Scientist: Which surface of the target, a head-tail adaptor, does this nanobody cover?

The target sequence is: MNDILELISFSNTVNERGNIIKSKQYNSVFANKKSISQSEFYEAEKLGFKPSFRFEMYSSEYNDELFARYEGTEYKVLKTYKNSIDKIELTLEGVEDVK

The starting nanobody is: DVQLVESGGGLVQPGGSLRLSCAASGRTSSIDFMGWFRQAPGKAREFVVAISRDGLTDDAVSLEGRFTISRDNAKNTVYLQINSLRPEDTAVYYCASDWPSGSDEVDVRGYYLYWGQGTLVTVSS

The predicted pose of the binder on its target:
Amino acid sequence: MNDILELISFSNTVNERGNIIKSKQYNSVFANKKSISQSEFYEAEKLGFKPSFRFEMYSSEYNDELFARYEGTEYKVLKTYKNSIDKIELTLEGVEDVK
Amino acid sequence: DVQLVESGGGLVQPGGSLRLSCAASGRTSSIDFMGWFRQAPGKAREFVVAISRDGLTDDAVSLEGRFTISRDNAKNTVYLQINSLRPEDTAVYYCASDWPSGSDEVDVRGYYLYWGQGTLVTVSS
Repeated sequence: MNDILELISFSNTVNERGNIIKSKQYNSVFANKKSISQSEFYEAEKLGFKPSFRFEMYSSEYNDELFARYEGTEYKVLKTYKNSIDKIELTLEGVEDVK
Repeated sequence: DVQLVESGGGLVQPGGSLRLSCAASGRTSSIDFMGWFRQAPGKAREFVVAISRDGLTDDAVSLEGRFTISRDNAKNTVYLQINSLRPEDTAVYYCASDWPSGSDEVDVRGYYLYWGQGTLVTVSS
């Protein structure tokens, strides 16, 4: 595996004043960048999605994270696909500011 | 995007109870907190109560526990039970949901990004 992907999870903690603080955690995993097929890219665009990357990683290291960071940019996990007994593919979509 | 639709508002007598509902649709998988704000005529909008996907509640201390929130994750719906209603509870009640922030740490009450259109609750004899 030739790339590093940072899986993003969130936690909520209660501070001394009783306020809930949401924090990000990053967990680095090794991954292989994969191509997105022409037909798959076309179908995703018809549905209004803009897939940016596909990565293959060990499924034992994936805990249903909804976001990932790659080369300093955050992406939303659009879909996952277990392609073997021990590997999972993540398709990432670019994230824009929420209106 | 997320769309939030409130229901259950109406006219109630002081001391009565009401149950509000808020259903979320769209890209709901990224929602963690869903909850309620209210705005009385001529006043600023204020936080009431919210609940996370995992059941962590955030209650406004000034409301004395009269507001109880519950959540059905399978239906992407939160419910607000309002008990011992007082005339000062008269307000438009808004459902809101949070969004994962770009910041490493945020106060959740400042990060409600999606809002419903509101449902009116009137407490009057």

Colleague: It covers an exposed strand, target Ile20 to Lys24, and a neighbouring patch around target Phe67. The binder's CDR3 pairs with that strand backbone to backbone, while CDR1 and CDR2 add side-chain contacts. Every structure and outcome here is a prediction, and none rests on measurement. Numbering runs sequentially along each chain, without an antibody scheme.

Scientist: The starting design is our incumbent, the one to beat. What does W99I in CDR3 do?

Colleague: Predicted affinity decreases sharply. Binder Trp99 rests against target Val98, and with isoleucine the candidate has no reliable docked position. The large ring may support both that contact and the loop's shape.

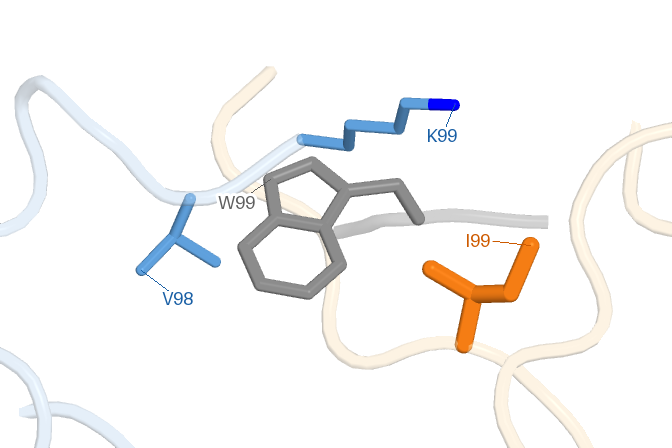
W99I is shown near target Val98 and Lys99, with the old side chain gray, the new one orange and target residues blue. These views use one predicted model apiece and draw its polar contacts as dashes; the discussion ignores those that don't recur across predictions.

Scientist: And G102D+V106P, also in CDR3?

Colleague: That is a far poorer predicted binder, with no dependable placement. In the incumbent, the backbones of Gly102 and Val106 hydrogen-bond to target Lys24 and Lys22, respectively. Proline lacks an amide hydrogen and could disrupt strand pairing, though the aspartate may contribute too.

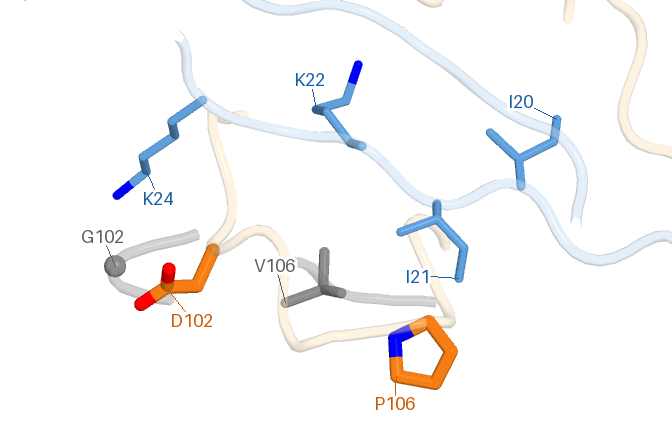
G102D+V106P is shown with target Ile20, Ile21, Lys22 and Lys24.

Scientist: What about S30Y in CDR1?

Colleague: Predicted affinity increases, and this candidate becomes the incumbent. Binder Ser30 contacts only target Phe67. Tyrosine also reaches target Leu66 and Lys76 and hydrogen-bonds to the backbone of Val77. A ring with a polar tip seems to suit this partly hydrophobic patch.

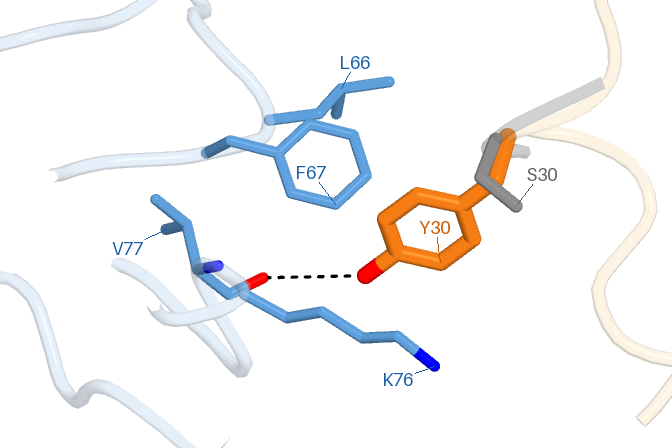
S30Y is shown with target Leu66, Phe67, Lys76 and Val77.

Scientist: With Tyr30 in place, how does L56K+E105I fare?

Colleague: It is a poorer predicted binder. In CDR2, Lys56 keeps leucine's contact with target Ile20 and adds Asn12. In CDR3, Glu105 lies against target Ile21 and Ser23, whereas isoleucine only grazes the strand. That looser fit may be the cost, but neither mutation appears alone.

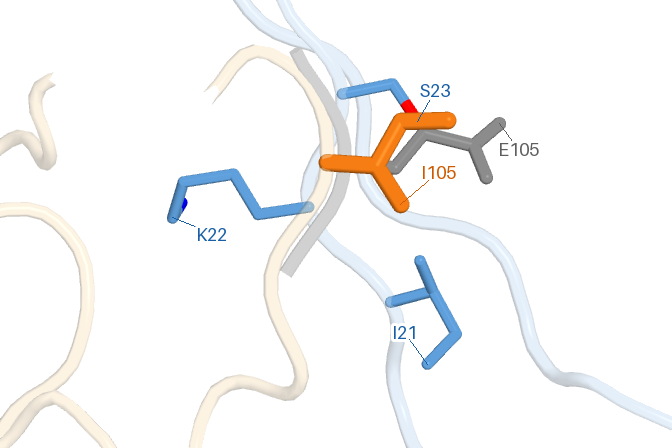
E105I is shown beside target Ile21, Lys22 and Ser23.

Scientist: What happens with S29E+Y111Q?

Colleague: Predicted affinity increases, so both mutations join the incumbent. The contacts don't explain why. Binder position 29 in CDR1 just brushes target Leu66 before and after, and neither residue at 111 in CDR3 stays in touch with the target.

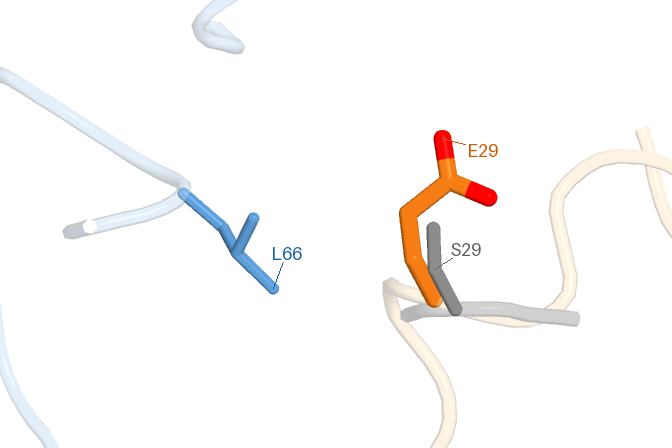
S29E is shown near target Leu66.

Scientist: How about S101W+V108P in CDR3?

Colleague: Predicted affinity decreases. Binder Trp101 trades serine's backbone hydrogen bond to target Lys24 for contacts with target Phe67, Glu74, Tyr75 and Val95. Binder Pro108 still touches target Ile20, but loses valine's backbone bond to it and the contact with Lys22. Possibly the added packing cannot make up for the lost hydrogen bonds.

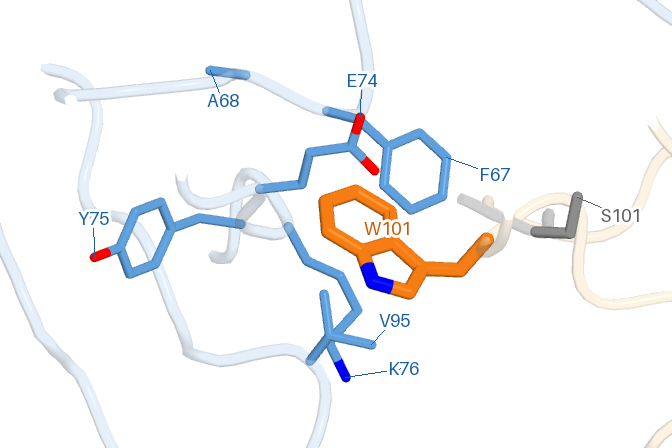
S101W is shown with target residues including Phe67, Glu74, Tyr75 and Val95.

Scientist: And Y30W+V108F?

Colleague: This candidate is a much poorer predicted binder and cannot be placed with confidence. The incumbent's Tyr30 covers the target's Phe67 patch, and its Val108 sits against target Ile20 and Lys22. Either larger replacement might crowd its site.

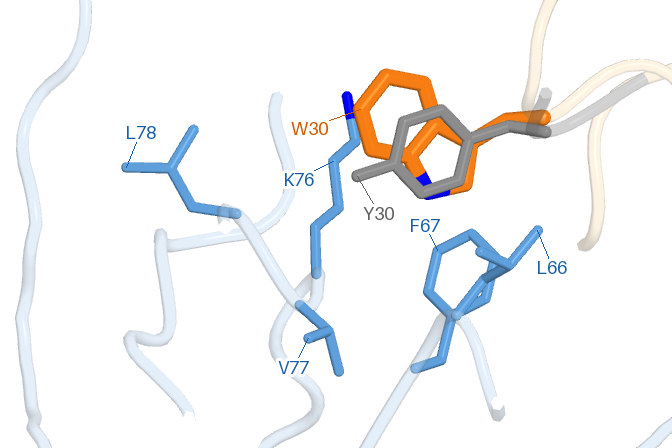
Y30W is shown with target Leu66, Phe67, Lys76, Val77 and Leu78.

Scientist: What does S52H in CDR2 do?

Colleague: Predicted affinity decreases. Binder Ser52 hardly reaches target Asn12. Histidine forms a hydrogen bond to it, but binder Asp32 loses its own bond to that asparagine. The new interaction may displace a more useful one.

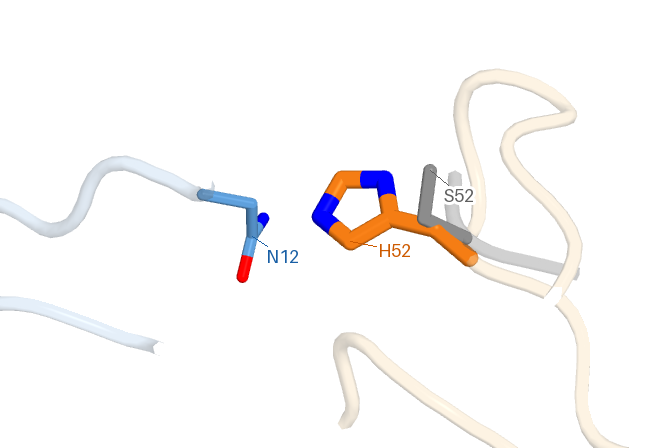
S52H is shown beside target Asn12.

Scientist: And D98R, at the start of CDR3?

Colleague: There is a large decrease in predicted affinity. Binder Asp98 forms a salt bridge with target Lys22, and with arginine no trustworthy complex emerges. Reversing the charge probably turns attraction into repulsion, and the extra bulk may also disturb the loop.

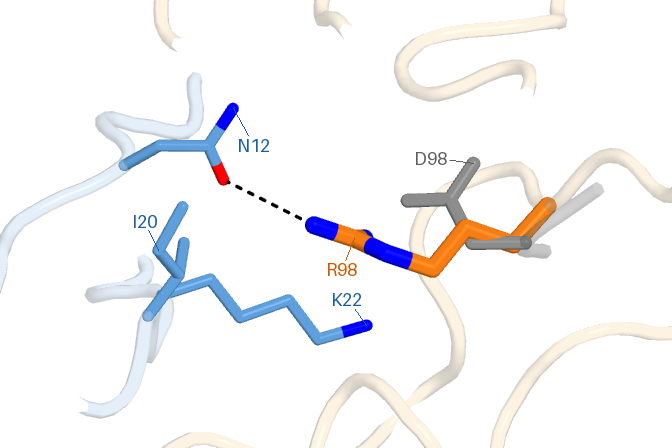
D98R is shown with target Asn12, Ile20 and Lys22.

Scientist: What about Y114K, at that loop's other end?

Colleague: Predicted affinity is essentially unchanged, so the incumbent stays. Its Tyr114 has no lasting target contact, and lysine only skims target Glu96, Val98 and Lys99. This position seems peripheral.

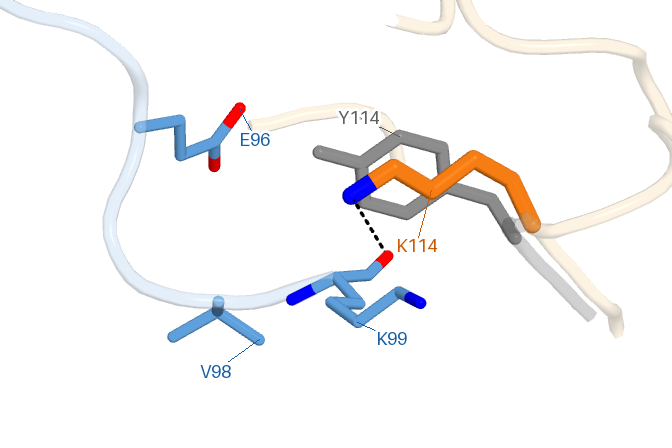
Y114K is shown near target Glu96, Val98 and Lys99.

Scientist: How does S52T compare with the incumbent?

Colleague: It is a poorer predicted binder. Where serine grazes target Asn12, threonine leans on target Ile20, and some contacts appear elsewhere. However, binder Glu105 loses its packing against target Ser23, as does binder Val108 against target Lys22. Even an added methyl group may shift how CDR3 lies along the strand.

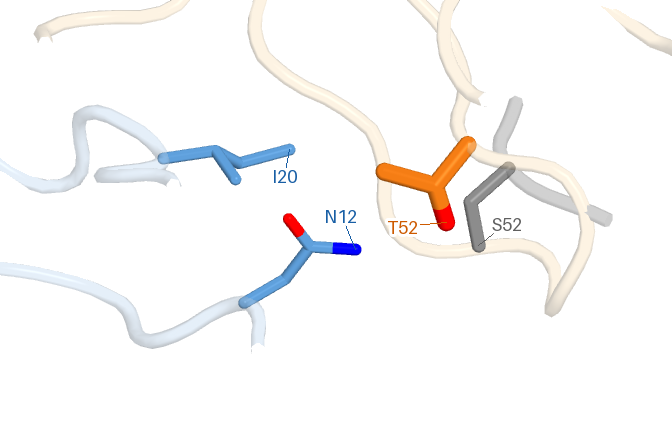
S52T is shown with target Asn12 and Ile20.

Scientist: And F33L in CDR1?

Colleague: Predicted affinity decreases, despite new contacts elsewhere. Binder Phe33 spans target Asn12 and Ile20, while leucine keeps only Ile20. This suggests that the ring's breadth matters as well as its hydrophobicity.

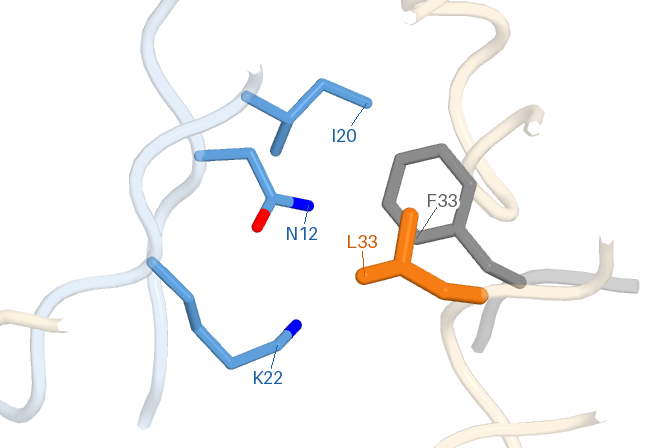
F33L is shown with target Asn12, Ile20 and Lys22.

Scientist: What comes of R27N+F33M, both in CDR1?

Colleague: A far poorer predicted binder. Binder Arg27 touches target Phe49 and forms a salt bridge with Glu93, although it sits near the like charge of target Lys76. Asparagine keeps only a faint contact with that lysine. Binder Met33, like leucine, holds target Ile20 but misses Asn12. Both losses could contribute.

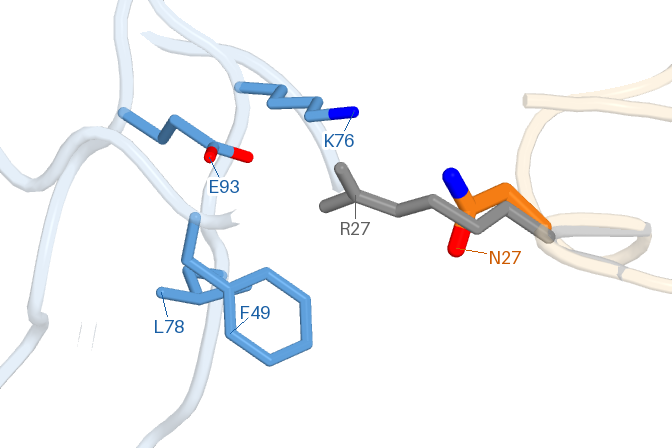
R27N is shown with target Phe49, Lys76, Leu78 and Glu93.

Scientist: And F33T+G102D?

Colleague: Predicted affinity decreases steeply. Binder Thr33 gives up the ring's contacts and scarcely reaches target Lys22. In this incumbent, Gly102 lightly touches target Lys24 and Glu74, and aspartate puts a negative charge near target Glu74 and Asp97. Lost packing and repulsion are both plausible causes.

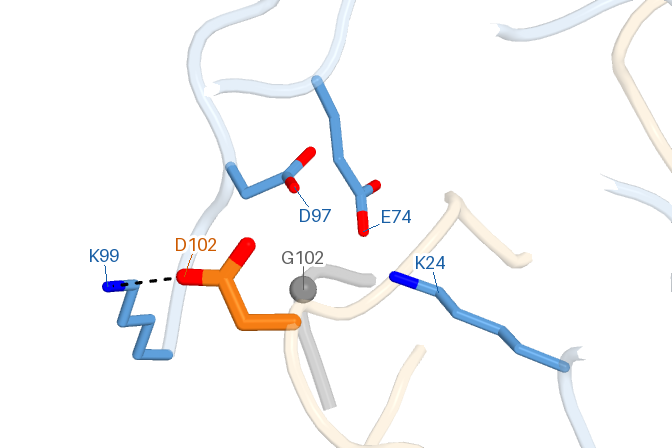
G102D is shown with target Lys24, Glu74, Asp97 and Lys99.

Scientist: What does Y30S do?

Colleague: It makes a poorer predicted binder. Serine retains target Phe67 but loses tyrosine's contacts with Leu66 and Lys76 and its bond to the Val77 backbone. The reversal supports tyrosine's value even with binder Glu29 and Gln111 present.

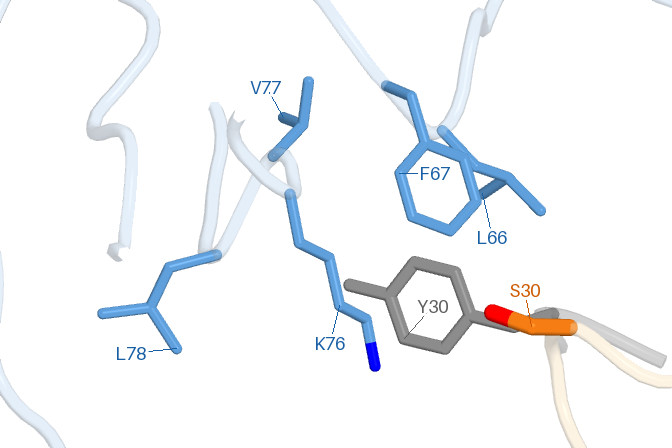
Y30S is shown with target Leu66, Phe67, Lys76, Val77 and Leu78.

Scientist: How about G102L+E105S in CDR3?

Colleague: Predicted affinity increases, giving a new incumbent. Where glycine makes little contact, Leu102 nestles against target Phe67, Glu74 and Val95, and its backbone hydrogen-bonds to target Lys24. Binder Ser105 keeps target Ser23 but lets go of Ile21, and binder Asp104 gains a salt bridge with target Lys24. Meanwhile, the binder loses Arg27's salt bridge and the hydrogen bonds from Tyr30 and Ser101. Leucine's packing is a plausible source of the gain, but the two mutations cannot be separated.

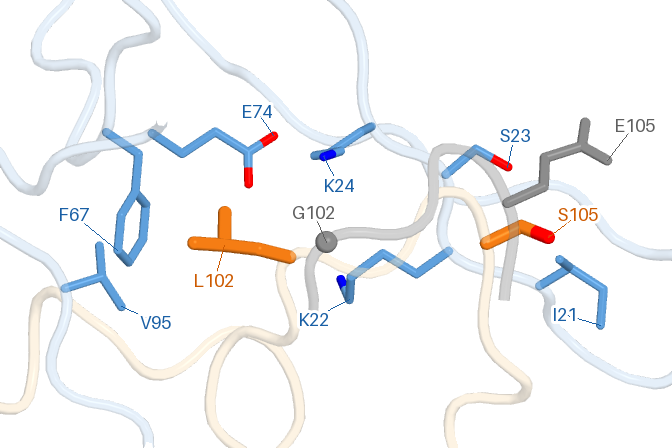
G102L+E105S is shown with target Ile21 to Lys24, Phe67, Glu74 and Val95.

Scientist: Which design is best overall?

Colleague: The one carrying S29E+S30Y+G102L+E105S+Y111Q. It is a far better predicted binder than the start, although confidence in its modelled interface is moderate.

Its sequence is: DVQLVESGGGLVQPGGSLRLSCAASGRTEYIDFMGWFRQAPGKAREFVVAISRDGLTDDAVSLEGRFTISRDNAKNTVYLQINSLRPEDTAVYYCASDWPSLSDSVDVRGQYLYWGQGTLVTVSS

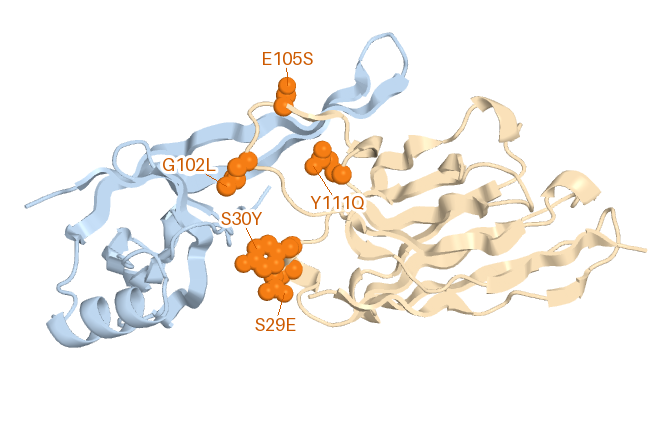
The whole final complex shows the target in pale blue and the binder in pale orange, with side chains that differ from the start as orange spheres.

Scientist: So what does this target want from a binder?

Colleague: The predictions favor backbone pairing of binder Asp104, Val106 and Val108 with target Lys24, Lys22 and Ile20. They favor acidic side chains near those lysines, as at binder Asp32 and Asp104, and keeping Asp98, although its salt bridge is not among the final contacts. Aromatic rings suit binder position 30, over target Leu66 and Phe67, and position 33, across target Asn12 and Ile20. Leucine at binder 102, seen only together with Ser105, fits beside target Phe67 and Val95, and a small serine is preferred at binder 52.

They disfavor shrinking binder Tyr30, Phe33 or Trp99, enlarging Ser52, and putting arginine at 98. Less certainly, because these come only in paired mutations, they also argue against proline in the pairing strand, aspartate at 102, tryptophan at 30 and phenylalanine at 108.